Scientist: Which surface of the target does this nanobody cover? The target is the bacterial replication/maintenance protein RepL, possibly a single domain of it.

Target sequence: IGGKKLKIVNYILDNVHLSNNTMIATTREIAKATGTSLQTVITTLKILEEGNIIKRKTGVLMLNPELLMRGDDQKQKYLLLEFGNFEQEASEKQENALSDYYSFKE

Starting nanobody: EVQLVESGGGLVQPGGSLRLSCAASGFTENILFMGWFRQAPGQEREFVAWITIRGGKTYYSDSAKGRFTISRDNAKNTVYLQMNSLKPEDTGVYFCAKLDVDVGTLRFYRSWGQGTQVTVSS

In silico complex, binder last:
């Protein structure tokens, strides 16, 4: 029963880009790649968004870095900032955190 | 219940190698990925490497890239960390970790082994 949802989750984990935890894909592309219906993909992604596992914008999703820590502490901090900003325009708080990250990289 | 059993730690000279093993027992069907973290005394636990169980995709920390290799044997539900060119700063307790999903609720669970000591000193 949950096997189709698991296929979608595993697909995301296997296909996010190593440097930024993002995957460029439409829901139709995910459905085709996993052999699942479009509605199953839409439902699964909605559940993952509600659980803060992913964030999405047009054609792109980002996996929450807390689930899959990658790189050193500085990379992890950067990814957490990017995740916080992913949905829409940067918030005031997120802009401040990004500024801190940028200063550290100097 | 799923349990993680680490092995392969020990004392090694700088420049040496070790291979860590982590076997998962119990119901393993919903394990998404397994990997390794390490912790030196007085420090936070830090990420070393992950591997996705189904697709075999690997992720490494910057300190591990080029020196360590994570691999899997799905028939044995075991992951390995081959550590080469070891340095004193690699000293610490290495913890196996896994991430599972409850497919009905899509809740994610991280769990840890007990750890295995790695000491790199001359």
């Amino acid at each position: 029963i949950g096997g189709k949802k698991l296929k979608i989750v595993n697909y995301i984990l296997d296909n996010v880009h190593l440097s930024n935890n993002t995957m460029i894909a439409t829901t139709r592309e995910i459905a085709k790649a996993t052999g699942t219906s479009l509605q199953t993909v839409i439902t699964t992604l909605k559940i993952l968004e509600e659980g803060n596992i992913i964030k999405r914008k047009t054609g792109v999703l980002m996996l929450n870095p807390e689930l899959l820590m990658r790189g050193d502490d500085q990379k992890q901090k950067y990814l957490l900032l990017e995740f916080g900003n992913f949905e829409q325009e940067a918030s005031e708080k997120q802009e401040n955190a990004l500024s801190d990250y940028y200063s550290f990289k100097e | 219940e799923v349990q993680l059993v680490e092995s392969g730690g020990g004392l090694v000279q700088p420049g040496g190698s070790l291979r860590l093993s982590c076997a998962a027992s119990g119901f393993t069907e919903n394990i998404l990925f397994m990997g390794w973290f390490r912790q030196a005394p007085g420090q936070e636990r830090e990420f070393v490497a992950w591997i996705t169980i189904r697709g075999g995709k690997t992720y490494y920390s910057d300190s591990a890239k080029g020196r360590f290799t994570i691999s899997r044997d799905n028939a044995k539900n075991t992951v390995y960390l081959q550590m080469n060119s070891l340095k004193p700063e690699d000293t610490g307790v290495y913890f196996c970790a896994k991430l599972d999903v409850d497919v009905g609720t899509l809740r994610f669970y991280r769990s840890w082994g007990q750890g295995t000591q790695v000491t790199v000193s001359s």

Colleague: It covers a mostly helical, hydrophobic patch that includes RepL's V9, L13, I47, L48, L67, L68 and M69, with polar N10 and D14 alongside. Numbering is sequential along each chain, with no antibody scheme. All the structures and binding effects here come from a predictive model, and none is a laboratory measurement.

Scientist: The starting design is the current lead. What does R110M do?

Colleague: R110, in the binder's CDR3, hydrogen-bonds to the backbone of target E66 and L67. The variant ranks lower. The model finds no reliable pose for it, probably because a methionine side chain cannot donate those bonds.

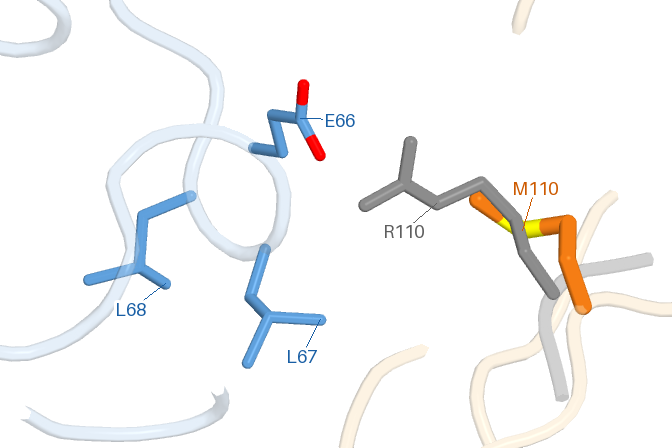
R110M is shown with target E66, L67 and L68, the old side chain in gray, the new in orange and the target residues in blue. Only one of the repeated predictions is pictured each time, with dashes for its possible hydrogen bonds; the text counts only contacts that most of the models share.

Scientist: What about L32H with W50Y?

Colleague: L32 in CDR1 rests against target V9 and L13, and W50 in CDR2 against target L68. By the model, this variant is less likely to bind, and its placement is uncertain. A more polar histidine or a smaller ring could each cover these hydrophobic residues less well, but the round cannot separate them.

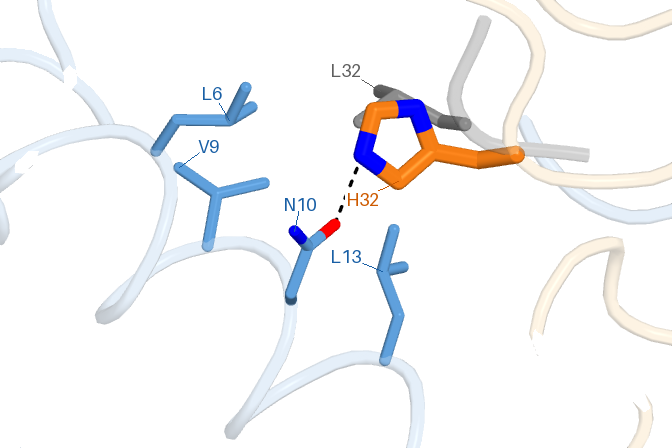
L32H is shown with target L6, V9, N10 and L13.

Scientist: And L106I?

Colleague: L106 in CDR3 lies against target K5, I47 and L48. Isoleucine ranks lower, with no dependable pose. The two side chains are the same size, so branching next to the backbone may be what fits poorly.

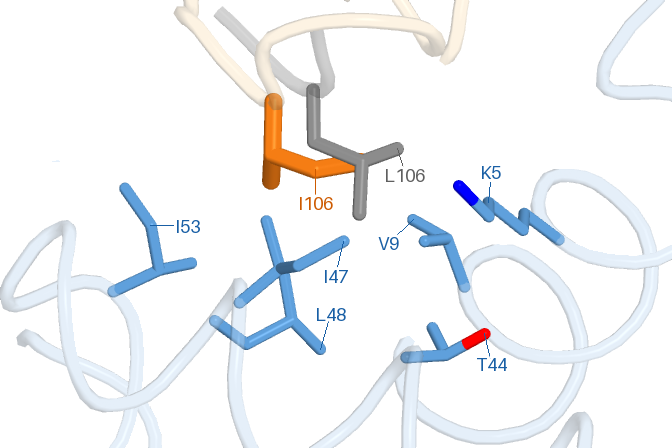
L106I is shown with target K5, V9, T44, I47, L48 and I53.

Scientist: How do T58R and V103I fare together?

Colleague: T58 in CDR2 has no consistent target contact, while V103 in CDR3 touches target G2 and L6. The ranking hardly moves. R58 also makes no lasting contact, and I103 keeps only target G2, so the extra carbon seems to add little.

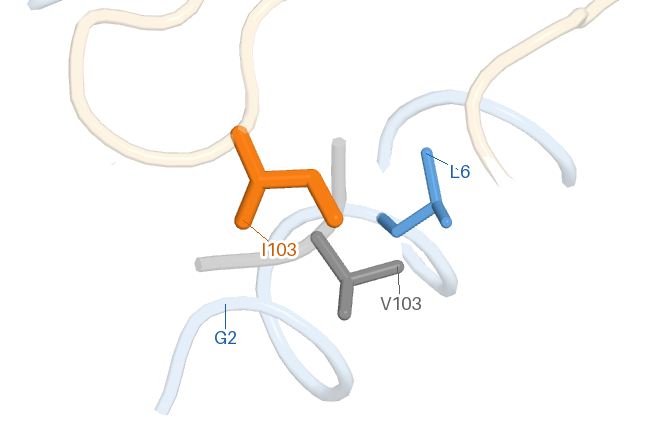
V103I is shown with target G2 and L6.

Scientist: Suppose V103I comes with L106M?

Colleague: The valine meets target G2 and L6, and the leucine target K5, I47 and L48. This pair ranks about level with the current lead. I103 holds both partners, while M106 retains just I47. Flexible methionine may be easier to accommodate at 106 than isoleucine, though the contacts don't explain why losing partners costs so little.

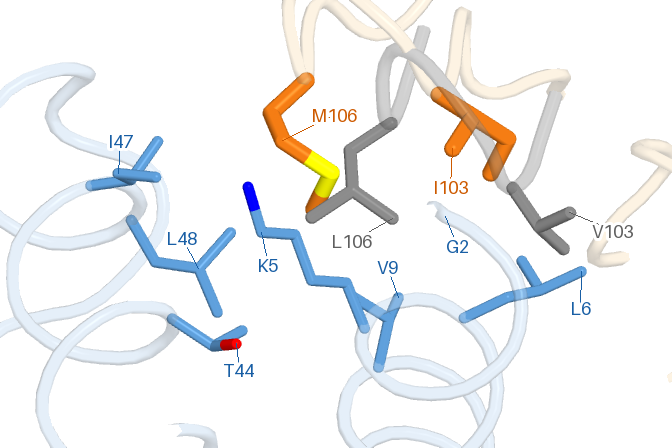
L106M and V103I are shown with target G2, K5, L6, V9, T44, I47 and L48.

Scientist: What happens with T58P?

Colleague: That CDR2 threonine has no regular partner on RepL, and the model finds the variant about as likely to bind. Proline grazes target L18, and binder K65 comes near the similarly charged target K75. Position 58 appears to contribute little through its side chain.

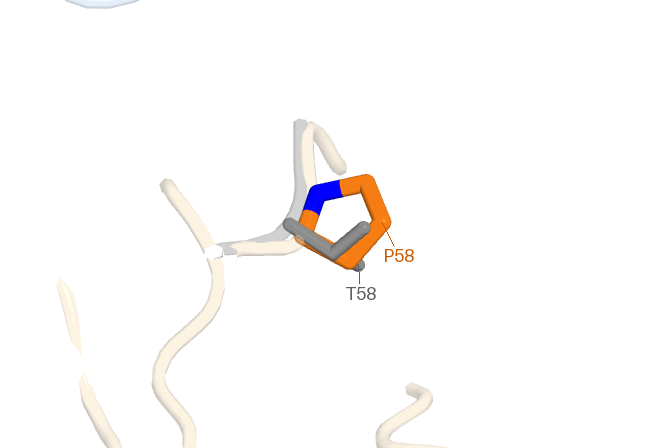
T58P is shown with no target residue near enough to draw.

Scientist: And reversing a charge with E29R?

Colleague: E29 in CDR1 only brushes target L6. The rank is essentially unchanged. Arginine finds no steady partner, which suggests a peripheral position. Elsewhere, binder N30 gains target L6, binder Y59 loses target L68, and binder D62 no longer sits near the like charge of target D72.

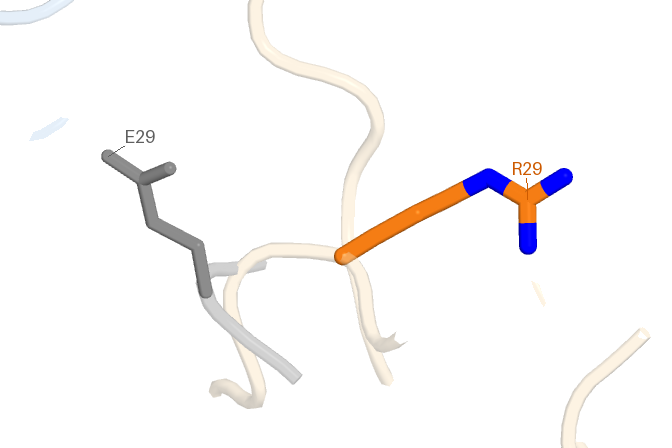
E29R is shown with the old binder laid onto the new pose and no target residue near enough to draw.

Scientist: What does V101P do?

Colleague: V101 in CDR3 makes only glancing contact with target L6. Proline ranks lower and leaves the pose unresolved. So faint a contact hardly explains that; proline may instead restrict the loop's shape unfavorably.

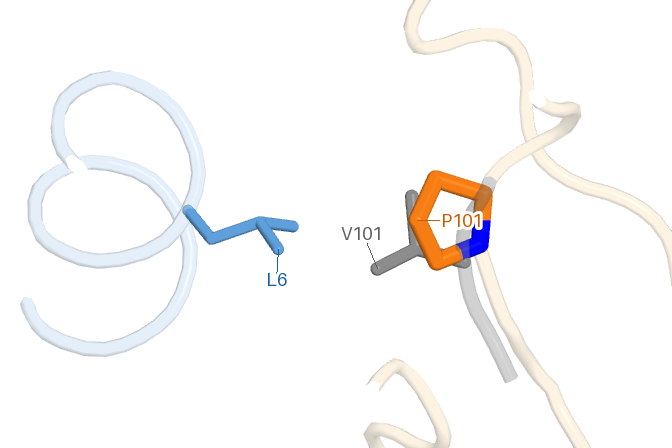
V101P is shown with target L6.

Scientist: How about W50L with G56N?

Colleague: Both are in CDR2, where W50 covers target L68 and G56 just reaches target D14. Binding becomes less likely, by the model, and no clear pose emerges. Both variants lacking W50 rank lower, hinting that its broad ring matters, but each carries another edit that could be responsible.

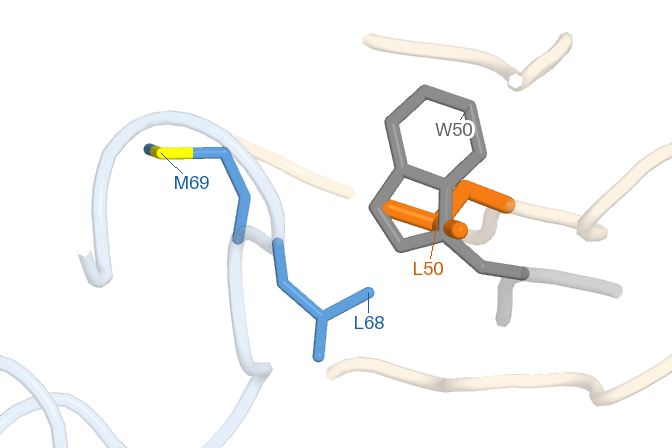
W50L is shown with target L68 and M69.

Scientist: What comes of K57Q with L106F?

Colleague: K57 in CDR2 leans on target D14 and hydrogen-bonds to the backbone of D14 and V16. Binder L106 contacts target K5, I47 and L48. The result ranks about the same. Q57 merely skims target L13 and D14, while F106 keeps leucine's partners and adds target V9. Extra packing might offset the lost bonds, or both changes might matter little.

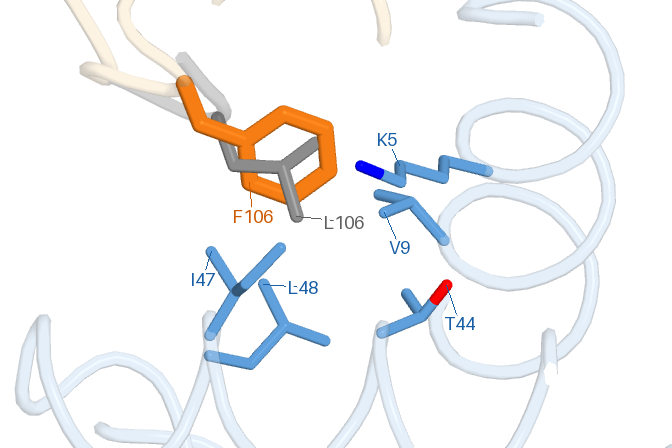
L106F is shown with target K5, V9, T44, I47 and L48.

Scientist: And L32S by itself?

Colleague: This CDR1 leucine sits on target V9 and L13. With serine, the design ranks far lower, and the model cannot place it reliably. A small hydroxyl side chain presumably leaves that nonpolar surface uncovered, which also fits the earlier result involving polar histidine.

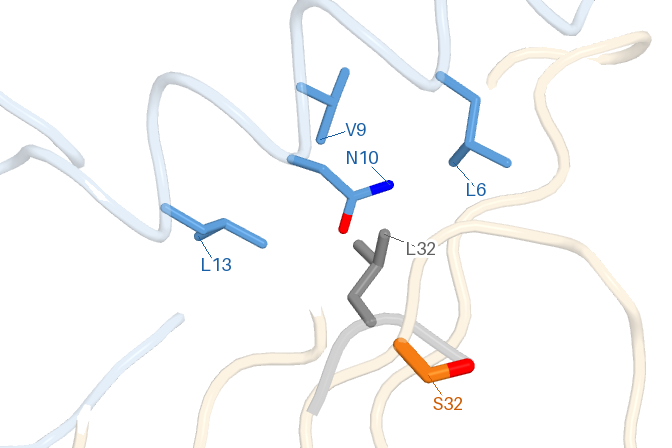
L32S is laid onto the earlier design's pose, with target L6, V9, N10 and L13.

Scientist: What does the round with G55R show?

Colleague: G55 in CDR2 hydrogen-bonds through its backbone to target D14. The variant roughly ties with the current lead. Arginine lies against D14 and forms a salt bridge with it, but binder Y59 loses its bond to the backbone of target L13. The gain and loss may cancel.

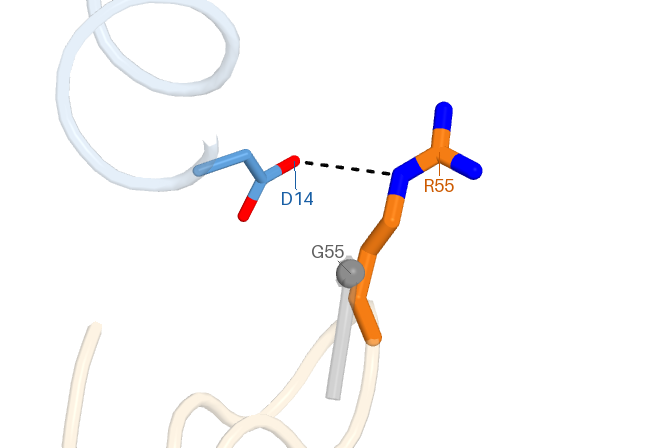
G55R is shown with target D14.

Scientist: What if T58R is paired with F108R?

Colleague: Binder T58 lacks a stable contact, whereas F108 in CDR3 nestles among target V9, L48, I53 and L67. The model rates this design far less likely to bind and gives no trustworthy pose. Putting a charge into that hydrophobic pocket is the likelier cause, since T58R is tolerated in another pairing, though neither edit appears alone.

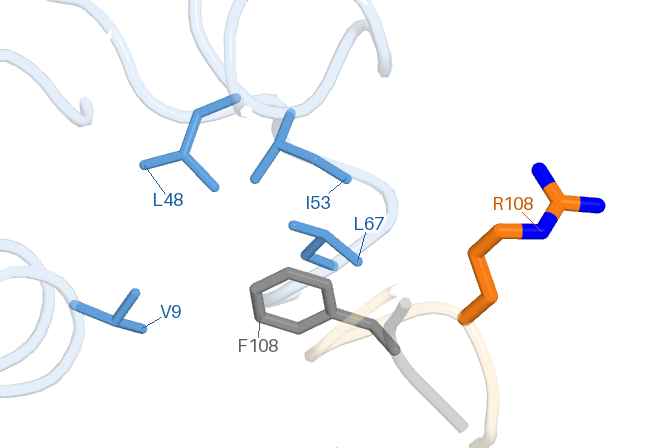
F108R is laid onto the earlier design's pose, with target V9, L48, I53 and L67.

Scientist: How does F33L fare?

Colleague: F33 in CDR1 presses on target L13 and L68. Leucine ranks far higher, and this variant becomes the current lead. L33 keeps target L68 and gives up L13, so the contacts alone don't explain the gain. Perhaps a smaller hydrophobic side chain lets the surrounding surfaces settle together.

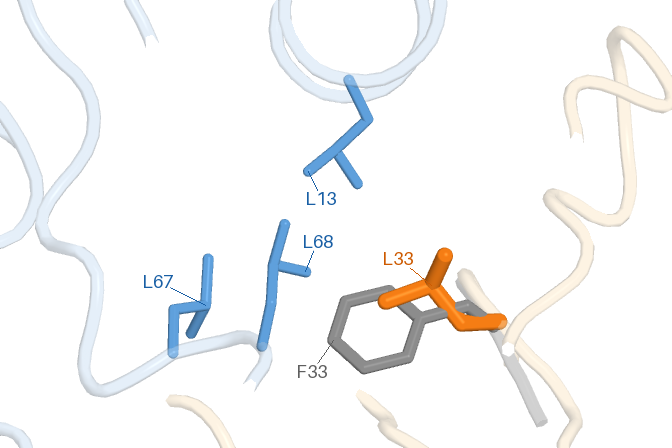
F33L is shown with target L13, L67 and L68.

Scientist: With F33L carried forward, what about V103S and R107N?

Colleague: In CDR3, V103 touches target G2 and L6, while R107 has no persistent partner. The pair ranks far lower, without a settled pose. Serine may forfeit useful nonpolar contact, or the arginine may support the loop; the blame cannot be assigned to either alone.

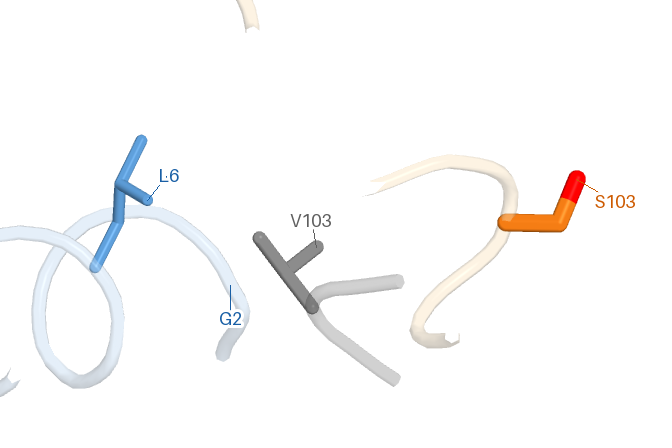
V103S is laid onto the earlier design's pose, with target G2 and L6.

Scientist: And Y59L?

Colleague: In the current lead, Y59 of CDR2 rests on target L18. The edit makes binding more likely, by the model, and is kept alongside F33L. L59 contacts both L18 and R70 of the target. A compact aliphatic group plausibly fits better between a leucine and the carbon stretch of an arginine.

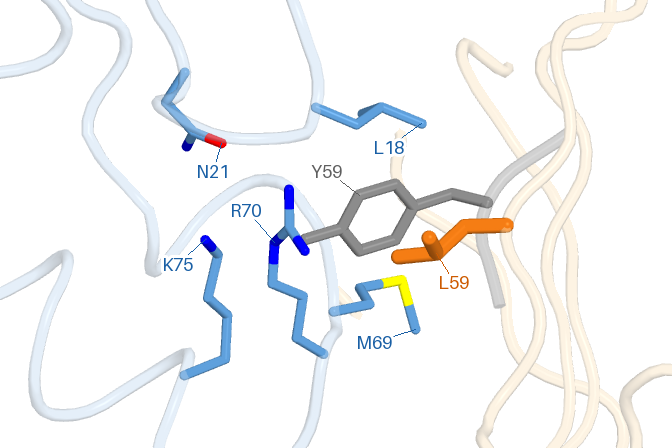
Y59L is shown with target L18, N21, M69, R70 and K75.

Scientist: What do R54S and G104D do together?

Colleague: R54 in CDR2 lies against target N10, and G104 in CDR3 has no regular contact. This design ranks higher, so both edits join the current lead. S54 keeps N10 and adds a hydrogen bond to target D14, while D104 lightly touches target K5. The pose shifts, bringing binder A97 onto target M69 and binder L106 onto target T44. The new bond, an acid near a lysine or the altered seating could each help, and neither edit can take sole credit.

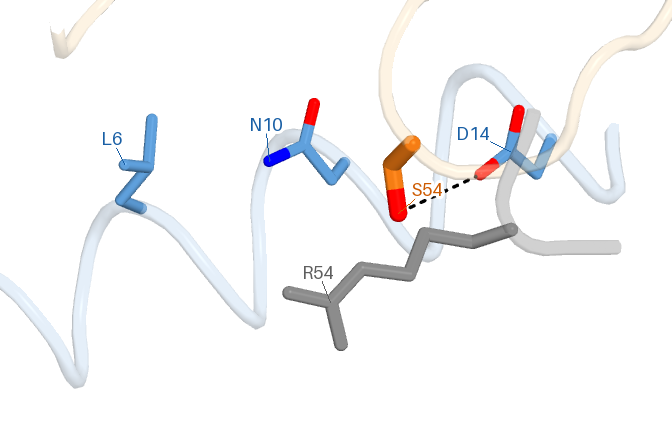
R54S is shown with target L6, N10 and D14.

Scientist: What happens with L99F?

Colleague: L99 in CDR3 sits against target L67. The variant ranks far lower. Phenylalanine still reaches L67, but the binder moves: its L33 leaves target M69, which it touches in the current lead, and its W50 and K57 lose bonds to the backbone of target L68 and L13, respectively. Framework F47 picks up M69. The larger ring seems to lever the binder out of position.

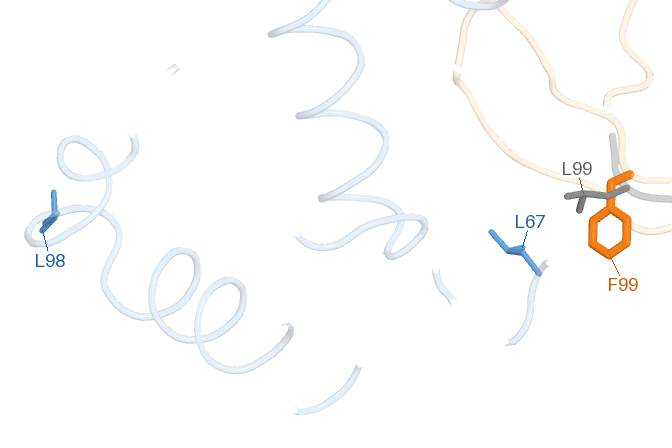
L99F is shown with target L67 and L98.

Scientist: And F108W?

Colleague: Binder F108 now contacts target V9, L48, I53, L67 and L98, and its backbone pairs with that of target A97 and S99. Tryptophan is far less likely to bind, by the model. It keeps target V9, I53 and L67 and adds L13 and L63, but loses L48, L98 and the backbone pairing. As the pose shifts, binder L33 trades target M69 for L13, binder F47 gains M69, and the same W50 and K57 bonds disappear. The pocket probably cannot take the bigger ring without displacing the binder.

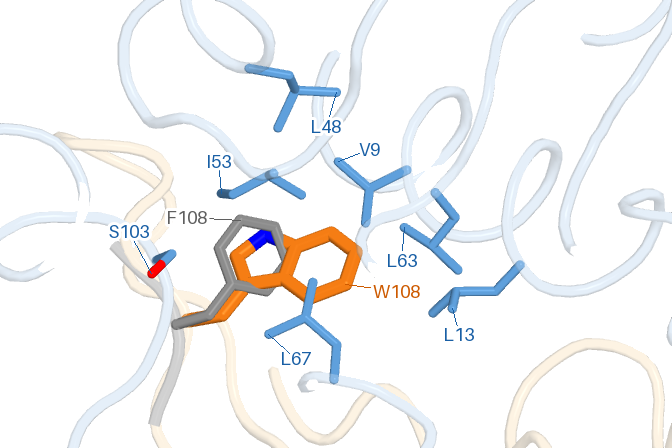
F108W is shown with target V9, L13, L48, I53, L63, L67 and S103.

Scientist: Which design is best overall?

Colleague: The one carrying F33L, R54S, Y59L and G104D. It ranks far higher than the start, and its interface is predicted with confidence.

Its sequence: EVQLVESGGGLVQPGGSLRLSCAASGFTENILLMGWFRQAPGQEREFVAWITISGGKTLYSDSAKGRFTISRDNAKNTVYLQMNSLKPEDTGVYFCAKLDVDVDTLRFYRSWGQGTQVTVSS

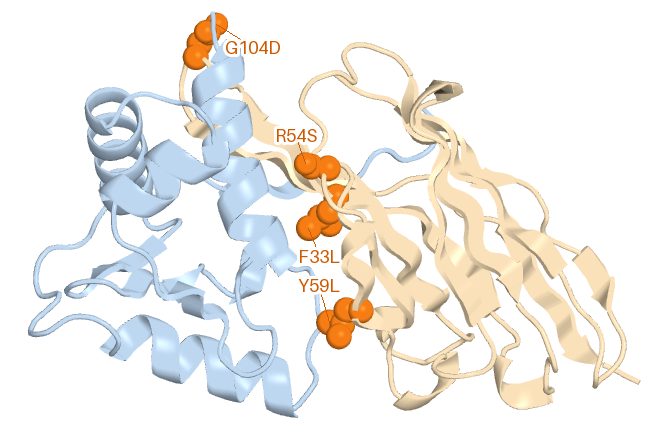
The whole final complex is shown with the target in pale blue, the binder in pale orange and the side chains that differ from the start as orange spheres.

Scientist: So what does this target want from a binder?

Colleague: The predictions favor a hydrophobic center of closely matched size. Binder F108 fills the pocket at target V9, L48, I53 and L67. Leucines suit binder position 32 against target V9 and L13, 33 against M69, 59 against L18 and R70, and 99 against L67. Binder W50 covers target L18 and L68. In paired edits, binder V103 tolerates isoleucine, and L106 methionine or phenylalanine.

Around that center, they favor hydrogen bonds. Binder T52, S54, G55 and K57 converge on target D14. Binder F108, R110 and W112 pair backbone to backbone with the target stretch from A97 to S103, while R110 also bonds to target E66 and forms a salt bridge with target D100.

They weigh against polar or charged replacements at binder positions 32 and 108, extra bulk at 33, 99 and 108, isoleucine at 106, proline at 101 and methionine at 110.